# Side-chain choices in a minibinder against human OARD1

The target was human ADP-ribose glycohydrolase OARD1.

Target sequence: ASSLNEDPEGSRITYVKGDLFACPKTDSLAHCISEDCRMGAGIAVLFKKKFGGVQELLNQQKKSGEVAVLKRDGRYIYYLITKKRASHKPTYENLQKSLEAMKSHCLKNGVTDLSMPRIGCGLDRLQWENVSAMIEEVFEATDIKITVYTL

Starting binder sequence: MVTYKDLYKRFPDMDKKEVKEMISEFKELLEEKGITPSSPEFDKELLSFYMNMFQVYDGELSESDKKNIELLRLFFKDNYN

Backbone model:
């Protein structure tokens, strides 16, 4: 929809220091996983414990550059598929494609608020400066609010 | 000496197959790069592997993550030197 009289940025990242899972219960969530949907430790296991659905995600057969989705309690949990195996590193190309797929799903389904960690980043992985710019660009023409949680 | 039994206990959300696959995948990565547990790069490579595999971001390692990484470090030093 056109927003001629709204904030021209449309999508704006707000940063919150705190537990991602303390976000408003109406927010949809996003994080990155691999095609094999392994969630054995780290923040990945918290998504598995809270939302389940590992087989449901596997059945969607999503590939790198796509997004797998669970619907939970009236909101969506987005699993950005950025790599084939858990041990592989994400790429900017696959992340951008996954973000575009997520944006499309959000728009079709009336999602207005997304909460996520600093996806894809750290050490030998993607750089947050570049990822955050990518998120801003992908969501630029939308009214979707994005909150990024850091510990 | 750290064994697979210790790993299964520390990673209760992973079945035995998943744990063995994780170990195999890191072993393959080390072999590809020509790195051993005694190499100066080992600790950084282990940290990177763990954080990448489990979507942990810089500055966001939990105490549980730190214990997991230390156990893996000892496992590889005990079993793959």
């Amino acid at each position: 929809a056109s927003s001629l009289n709204e904030d021209p940025e449309g999508s704006r990242i707000t940063y919150v220091k705190g537990d991602l899972f303390a976000c408003p219960k109406t927010d949809s969530l996003a994080h990155c996983i691999s095609e094999d949907c392994r969630m054995g430790a780290g923040i990945a296991v918290l998504f598995k414990k809270k939302f389940g659905g590992v087989q449901e995600l596997l059945n969607q057969q999503k590939k790198s550059g796509e997004v797998a989705v669970l619907k939970r309690d009236g909101r969506y949990i987005y699993y950005l598929i950025t790599k084939k195996r858990a041990s592989h590193k994400p790429t900017y190309e696959n992340l951008q494609k996954s973000l575009e797929a997520m944006k499309s799903h959000c728009l079709k389904n009336g999602v207005t608020d997304l909460s996520m960690p600093r996806i894809g980043c750290g050490l030998d992985r993607l750089q947050w400066e570049n990822v955050s710019a990518m998120i801003e660009e992908v969501f630029e023409a939308t009214d979707i609010k994005i909150t990024v949680y850091t510990l | 000496m750290v064994t697979y039994k210790d790993l299964y206990k520390r990673f209760p959300d992973m079945d035995k197959k998943e744990v063995k696959e994780m170990i195999s995948e890191f072993k393959e990565l080390l072999e590809e790069k020509g790195i051993t547990p005694s190499s100066p790069e080992f600790d950084k490579e282990l940290l990177s592997f763990y954080m990448n595999m489990f979507q942990v971001y810089d500055g966001e390692l939990s105490e549980s993550d730190k214990k997991n990484i230390e156990l893996l470090r000892l496992f590889f030093k005990d079993n793959y030197n």

All structures and binding changes described here were predicted by computation, not observed in experiments.

## The binder's loops and second helix

Trial 1 made S62T at a binder loop serine with no stable target contact. Modeling suggested that the binder retained about the same affinity, so the starting design remained the best design so far. Threonine found no steady partner either, which probably explains the indifference, although binder Q55 lost its contact with target C32.

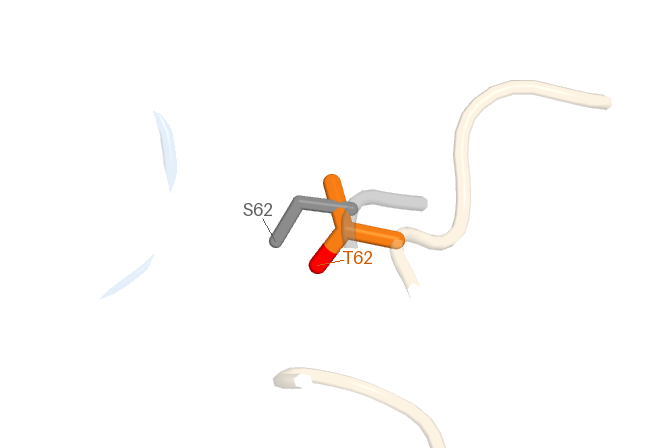
S62T, with the old side chain gray and the new one orange; target residues, blue in close-ups, are too distant to appear here. Here and below, any dashes link polar atoms that lie close in one sampled model; the description keeps to bonds found in a majority of the models.

Trial 2 combined E25H+D58Q. Binder E25 had formed salt bridges with target R38 and R85 and a hydrogen bond with S87, while binder D58 had engaged target R118, G122 and L123. The pair made the predicted interaction far weaker, leaving no reliable binding pose. Removing acids near target arginines may have been costly, but the two effects could not be separated.

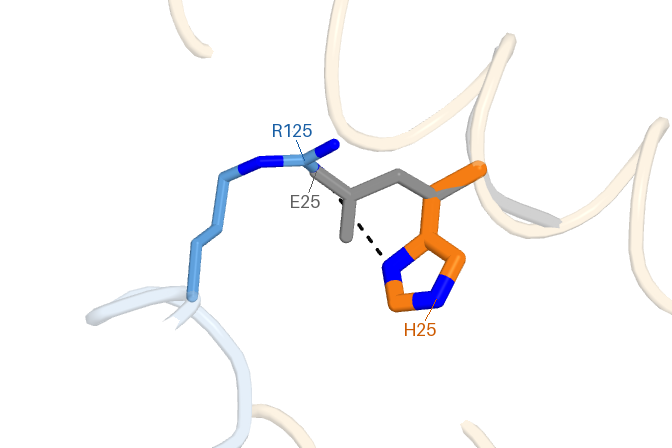
E25H with target R125, the old binder overlaid on the new pose.

Trial 3, F11L, replaced a loop phenylalanine that rested against target A41. It was predicted to hurt binding badly, and the binder could no longer be placed with confidence. Leucine is also hydrophobic, so the ring's size or flat shape probably mattered, either for the contact or for supporting the loop.

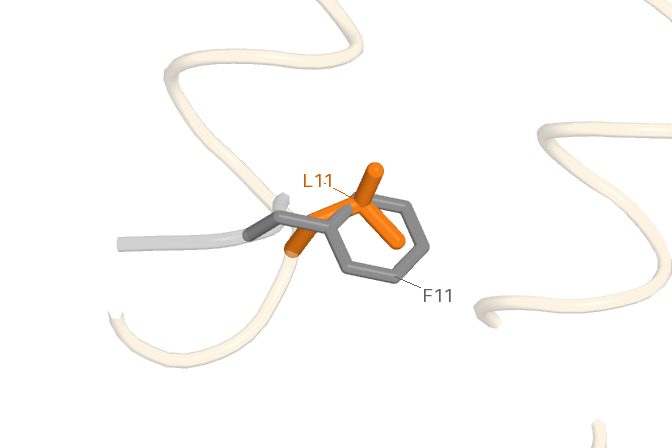
F11L, the old binder overlaid on the new pose, with no target residue near enough to draw.

Trial 4 made M14I+L47I+Q55D, at positions touching target G40, L123 and C32, respectively. Modeled binding was weaker than in the best design so far, and the pose was uncertain. Isoleucine's branching near the backbone or the new charge at binder position 55 could have disturbed the fit.

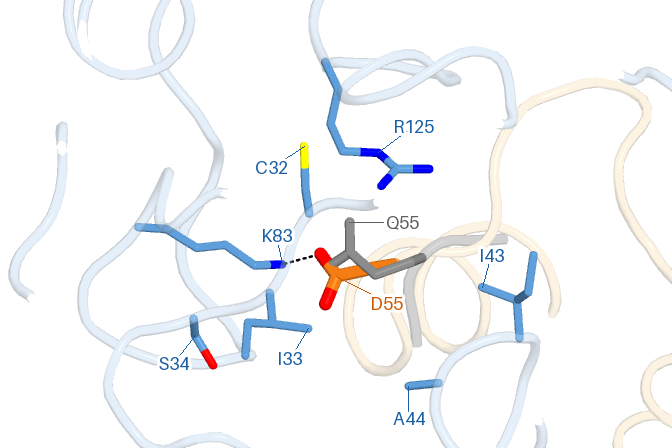
Q55D among target C32, I33, S34, K83 and R125.

Trial 5 tried D13E+E25T+F54V. Binder D13 had contacted target V45, K48 and K49, binder E25 had paired with target R38 and R85, and binder F54 had covered target G40 and A41. Modeling suggested a large loss of affinity, with no dependable pose. One possible contributor was valine's short reach, since a glycine-alanine surface offers little side chain to meet it.

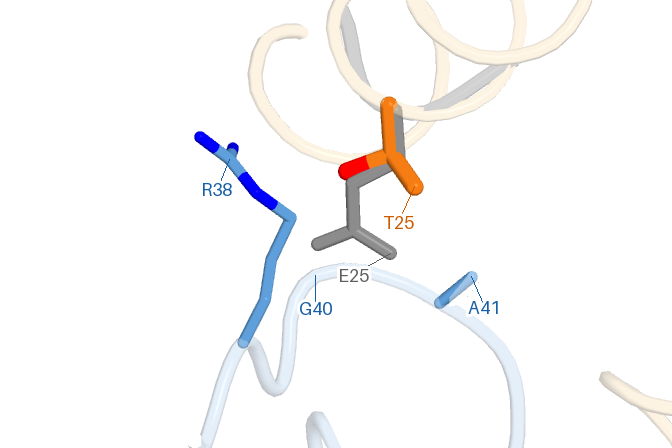
E25T with target R38, G40 and A41, the old binder overlaid on the new pose.

## The third helix and its surroundings

Trial 6, M51Y, changed a third-helix residue whose backbone hydrogen-bonded to target R125. Relative to the best design so far, the predicted interaction was far weaker, and its geometry was unresolved. Tyrosine offers the same backbone groups, so the likelier problem was accommodating a rigid, bulky ring.

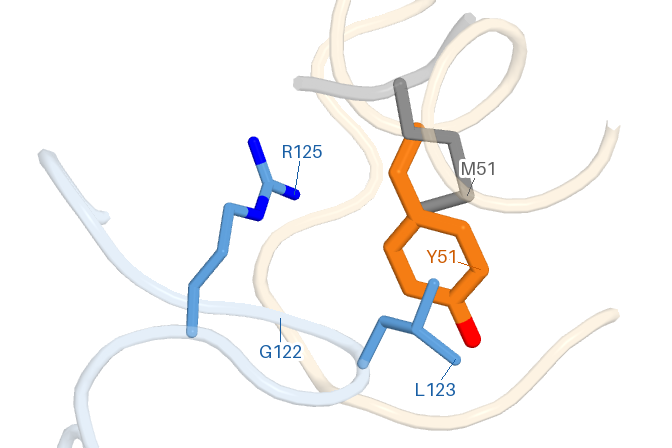
M51Y beside target G122, L123 and R125.

Trial 7 made V56Y+D58M in the following loop. The backbone of binder V56 had bonded to target R125, and the side chain of binder D58 to the backbone of target L123. The pair was predicted to hurt binding severely and gave no trustworthy pose. Methionine cannot reproduce aspartate's hydrogen bonding, though crowding by tyrosine was also plausible.

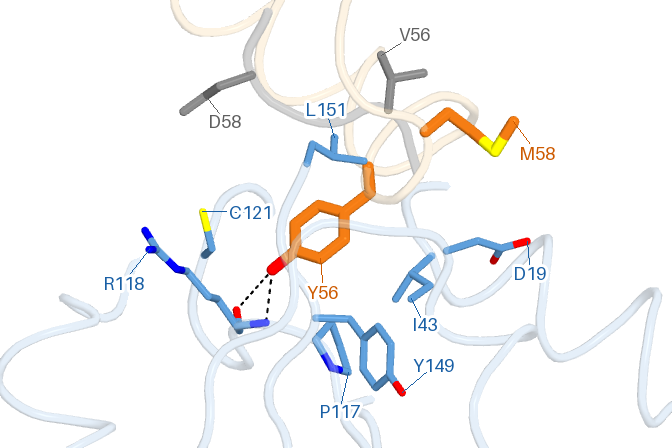
V56Y+D58M with target I43, P117, R118 and C121, the old binder overlaid on the new pose.

Trial 8 paired M22Q+N52Y. Binder M22 had only grazed target R38, whereas binder N52 had hydrogen-bonded to target K83 and the backbone of S87 and H88. Computed binding was far weaker than in the best design so far, with no clear placement. Tyrosine may have been too large for asparagine's polar niche, although it was not tested alone.

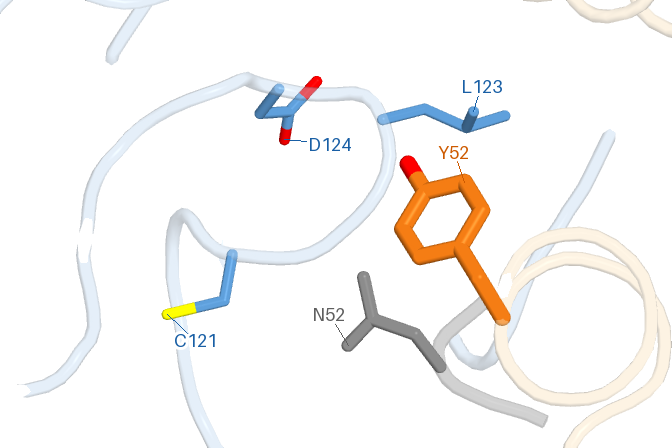
N52Y with target C121, L123 and D124, the old binder overlaid on the new pose.

Trial 9, E21D, shortened a second-helix acid that only brushed target R38. Modeling suggested that the binder lost affinity, and its pose became uncertain. So marginal a contact did not explain the result; aspartate's lower preference for helices might have contributed.

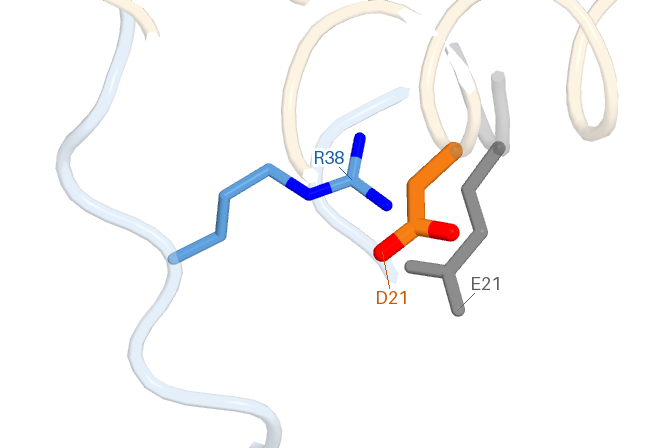
E21D near target R38.

Trial 10 combined E41D+M53L+Y57E. Binder E41 had no steady partner, binder M53 lay against target A86 and S87, and binder Y57 against target P117, R118, I119 and C121. The set made the predicted interaction far weaker. With three substitutions and no reliable pose, the cause remained open.

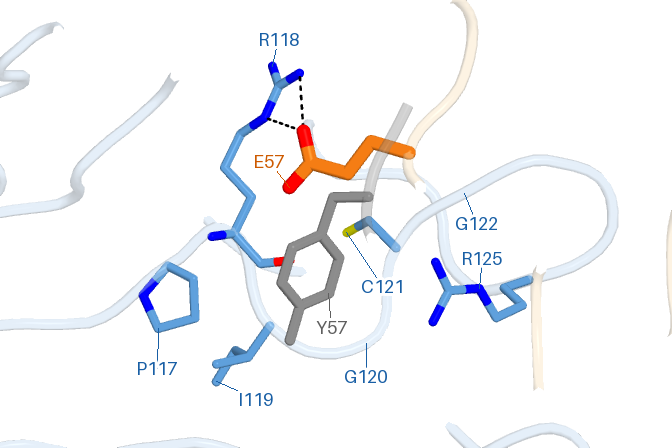
Y57E beside target P117 through G122 and R125.

Trial 11 made K44H+F54I+D65A. Binder K44 had skimmed target L123 and D124, binder F54 had covered target G40 and A41, and binder D65 had grazed target G42. This was predicted to hurt binding greatly, and no convincing pose emerged. As with F54V, losing the flat ring was a plausible cause, but neither substitution was isolated.

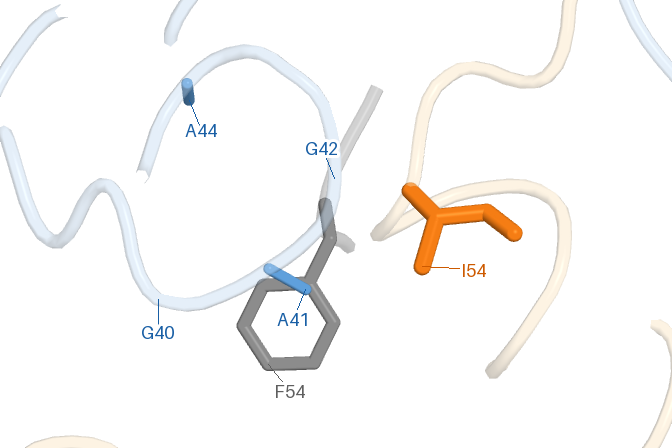
F54I with target G40, A41, G42 and A44.

Trial 12 tested E25W alone, replacing the acid that bridged target R38 and R85. Modeled binding was far weaker than in the best design so far, still the starting sequence, and the placement was unreliable. Together with the histidine and threonine variants, this suggested that negative charge suited this arginine-rich patch.

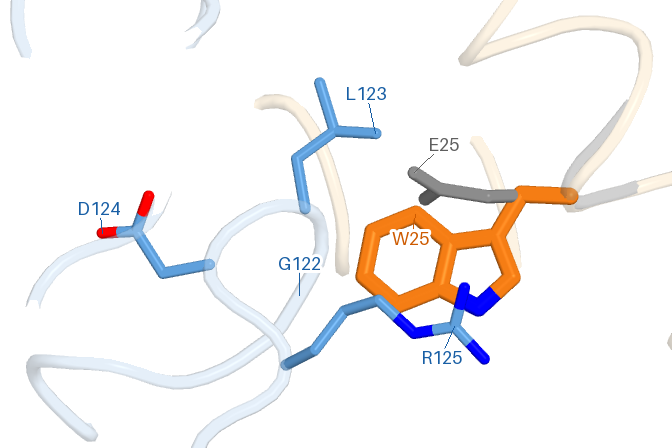
E25W with target G122 through R125, the old binder overlaid on the new pose.

## The target's C-terminus and nearby loops

Trial 13, E60Y, changed a loop glutamate that formed a salt bridge with target R118 and touched L151. Modeling suggested that the binder gained affinity, and this became the best design so far. The tyrosine nestled against target L20, I43, Y149, T150 and L151 and hydrogen-bonded to the backbone of L20. A ring with a polar tip apparently suited this largely hydrophobic patch well enough to outweigh the lost salt bridge.

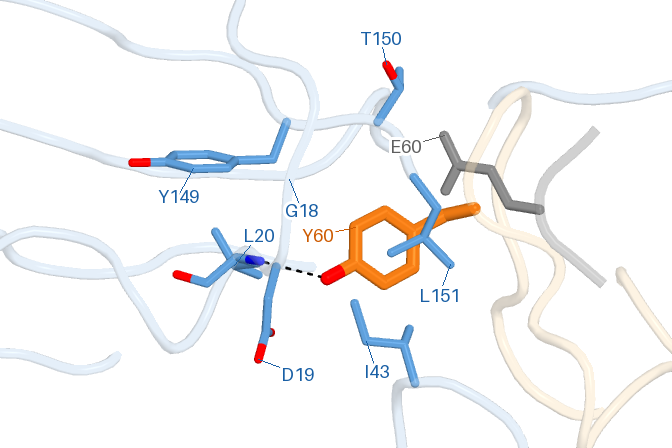
E60Y among target L20, I43, Y149, T150 and L151.

Trial 14 added V19I+M51L+Y57D to that design. Binder V19 had no stable contact, and binder M51 met target L123 and R125. Binder Y57 by then touched target H31, C32, I43 and P117 through G120. The set made the predicted interaction stronger, and all three substitutions were carried forward.

Binder I19 still had no steady partner, and L51 kept methionine's contacts. Binder D57 lay against target P117 through I119 and hydrogen-bonded to the backbone of G120, while binder N52 lost its side-chain hydrogen bonds. A short carboxylate suits backbone amides in a glycine-rich loop, which may explain the gain, though no substitution could be credited alone.

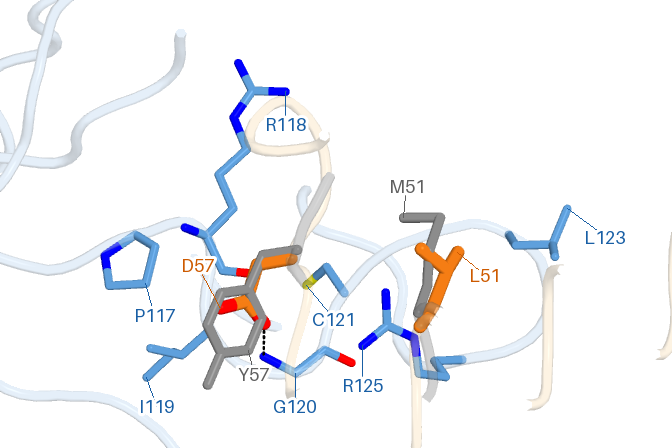
Y57D and M51L with target P117 through C121, L123 and R125.

Trial 15 tried K44I+N52W+F54N. Binder K44 had brushed target L123, binder N52 had contacted target K83, K89 and R125, and binder F54 still covered target G40 and A41. The combination was predicted to hurt binding badly and left no credible pose. Crowding at binder position 52 or loss of the ring at 54 would both fit the earlier trials.

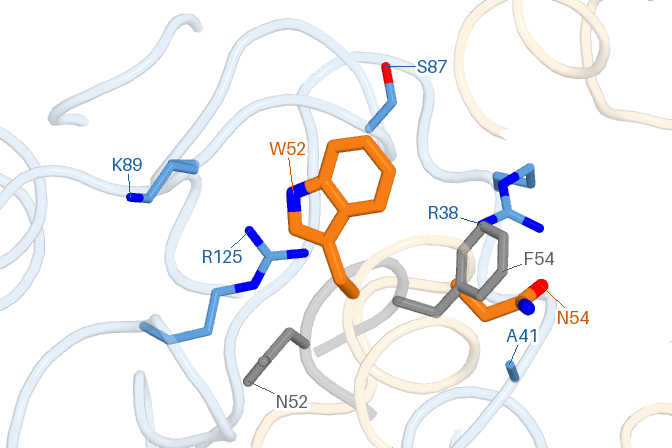
N52W and F54N with target R38, A41, S87, K89 and R125, the old binder overlaid on the new pose.

Trial 16 paired K44R+S62T, at positions in only glancing contact with target L123 and L151, respectively. Computed binding was stronger than in the best design so far, and both were kept. Binder R44 leaned on target L123 and formed a salt bridge with D124, while binder T62 remained peripheral. Elsewhere, binder D13 gained a salt bridge to target K48, and binder E25 lost its bridge to target R38. Arginine's longer reach was the likelier cause, since S62T alone had changed little, albeit in the starting design.

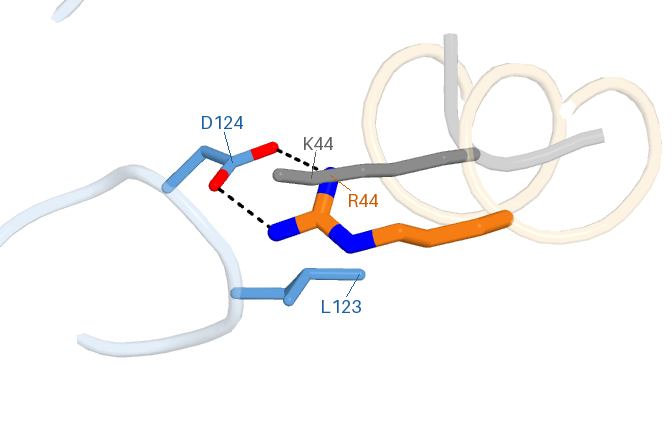
K44R beside target L123 and D124.

Trial 17 made N52D+D57E+Y60L. Binder N52 had regained its hydrogen bonds to target K83, S87 and H88, binder D57 held the backbone of target G120, and binder Y60 filled its patch while bonding to target D19 and L20. Modeling suggested a large loss of affinity, without a dependable pose, and the set was dropped. Losing asparagine's hydrogen-bond donor, lengthening the acid or removing the tyrosine could each have contributed.

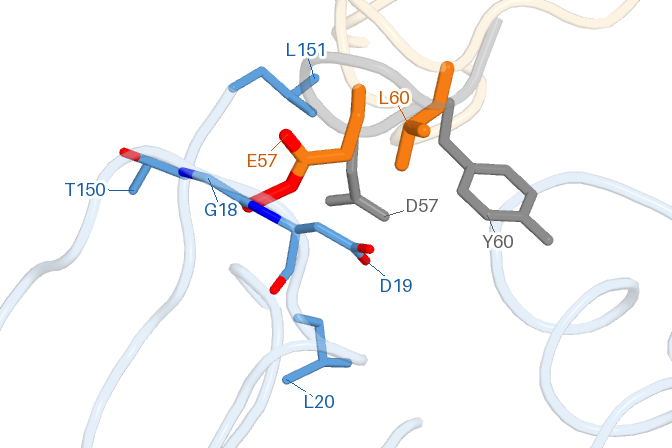
D57E and Y60L with target G18, D19, L20, T150 and L151, the old binder overlaid on the new pose.

## The interface as a whole

The best design overall came from trial 16. It carried V19I+K44R+M51L+Y57D+E60Y+S62T and was predicted to bind far better than the start.

Final binder sequence: MVTYKDLYKRFPDMDKKEIKEMISEFKELLEEKGITPSSPEFDRELLSFYLNMFQVDDGYLTESDKKNIELLRLFFKDNYN

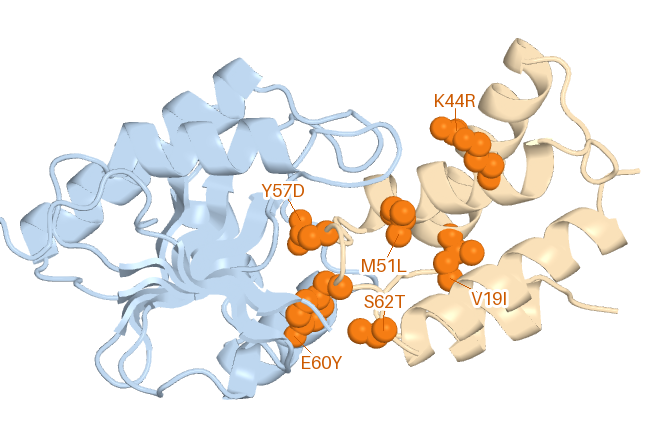
The final complex, with the target pale blue, the binder pale orange and side chains that differ from the start as orange spheres.

The predictions most clearly favored tyrosine at binder position 60, offering a ring and a hydroxyl to the patch around target L20 and the C-terminus. In combinations, they also favored a short acid at binder 57 for the backbone of target G120, and arginine at binder 44 for target L123 and D124.

Single substitutions argued for retaining the binder's aromatic F11 and glutamates E21 and E25, although neither acid kept a steady contact in the final complex. They also argued against tyrosine at binder 51, where methionine and leucine both fit. Less directly, the predictions favored keeping a small amide at binder 52 for target K83, S87 and H88, a flat ring at binder 54 over target G40 and A41, and aspartate at binder 58 beside target R118. They disfavored every combination that put a bulky ring or an acid at binder 52, removed the ring at 54, placed glutamate at 57 or neutralized 58.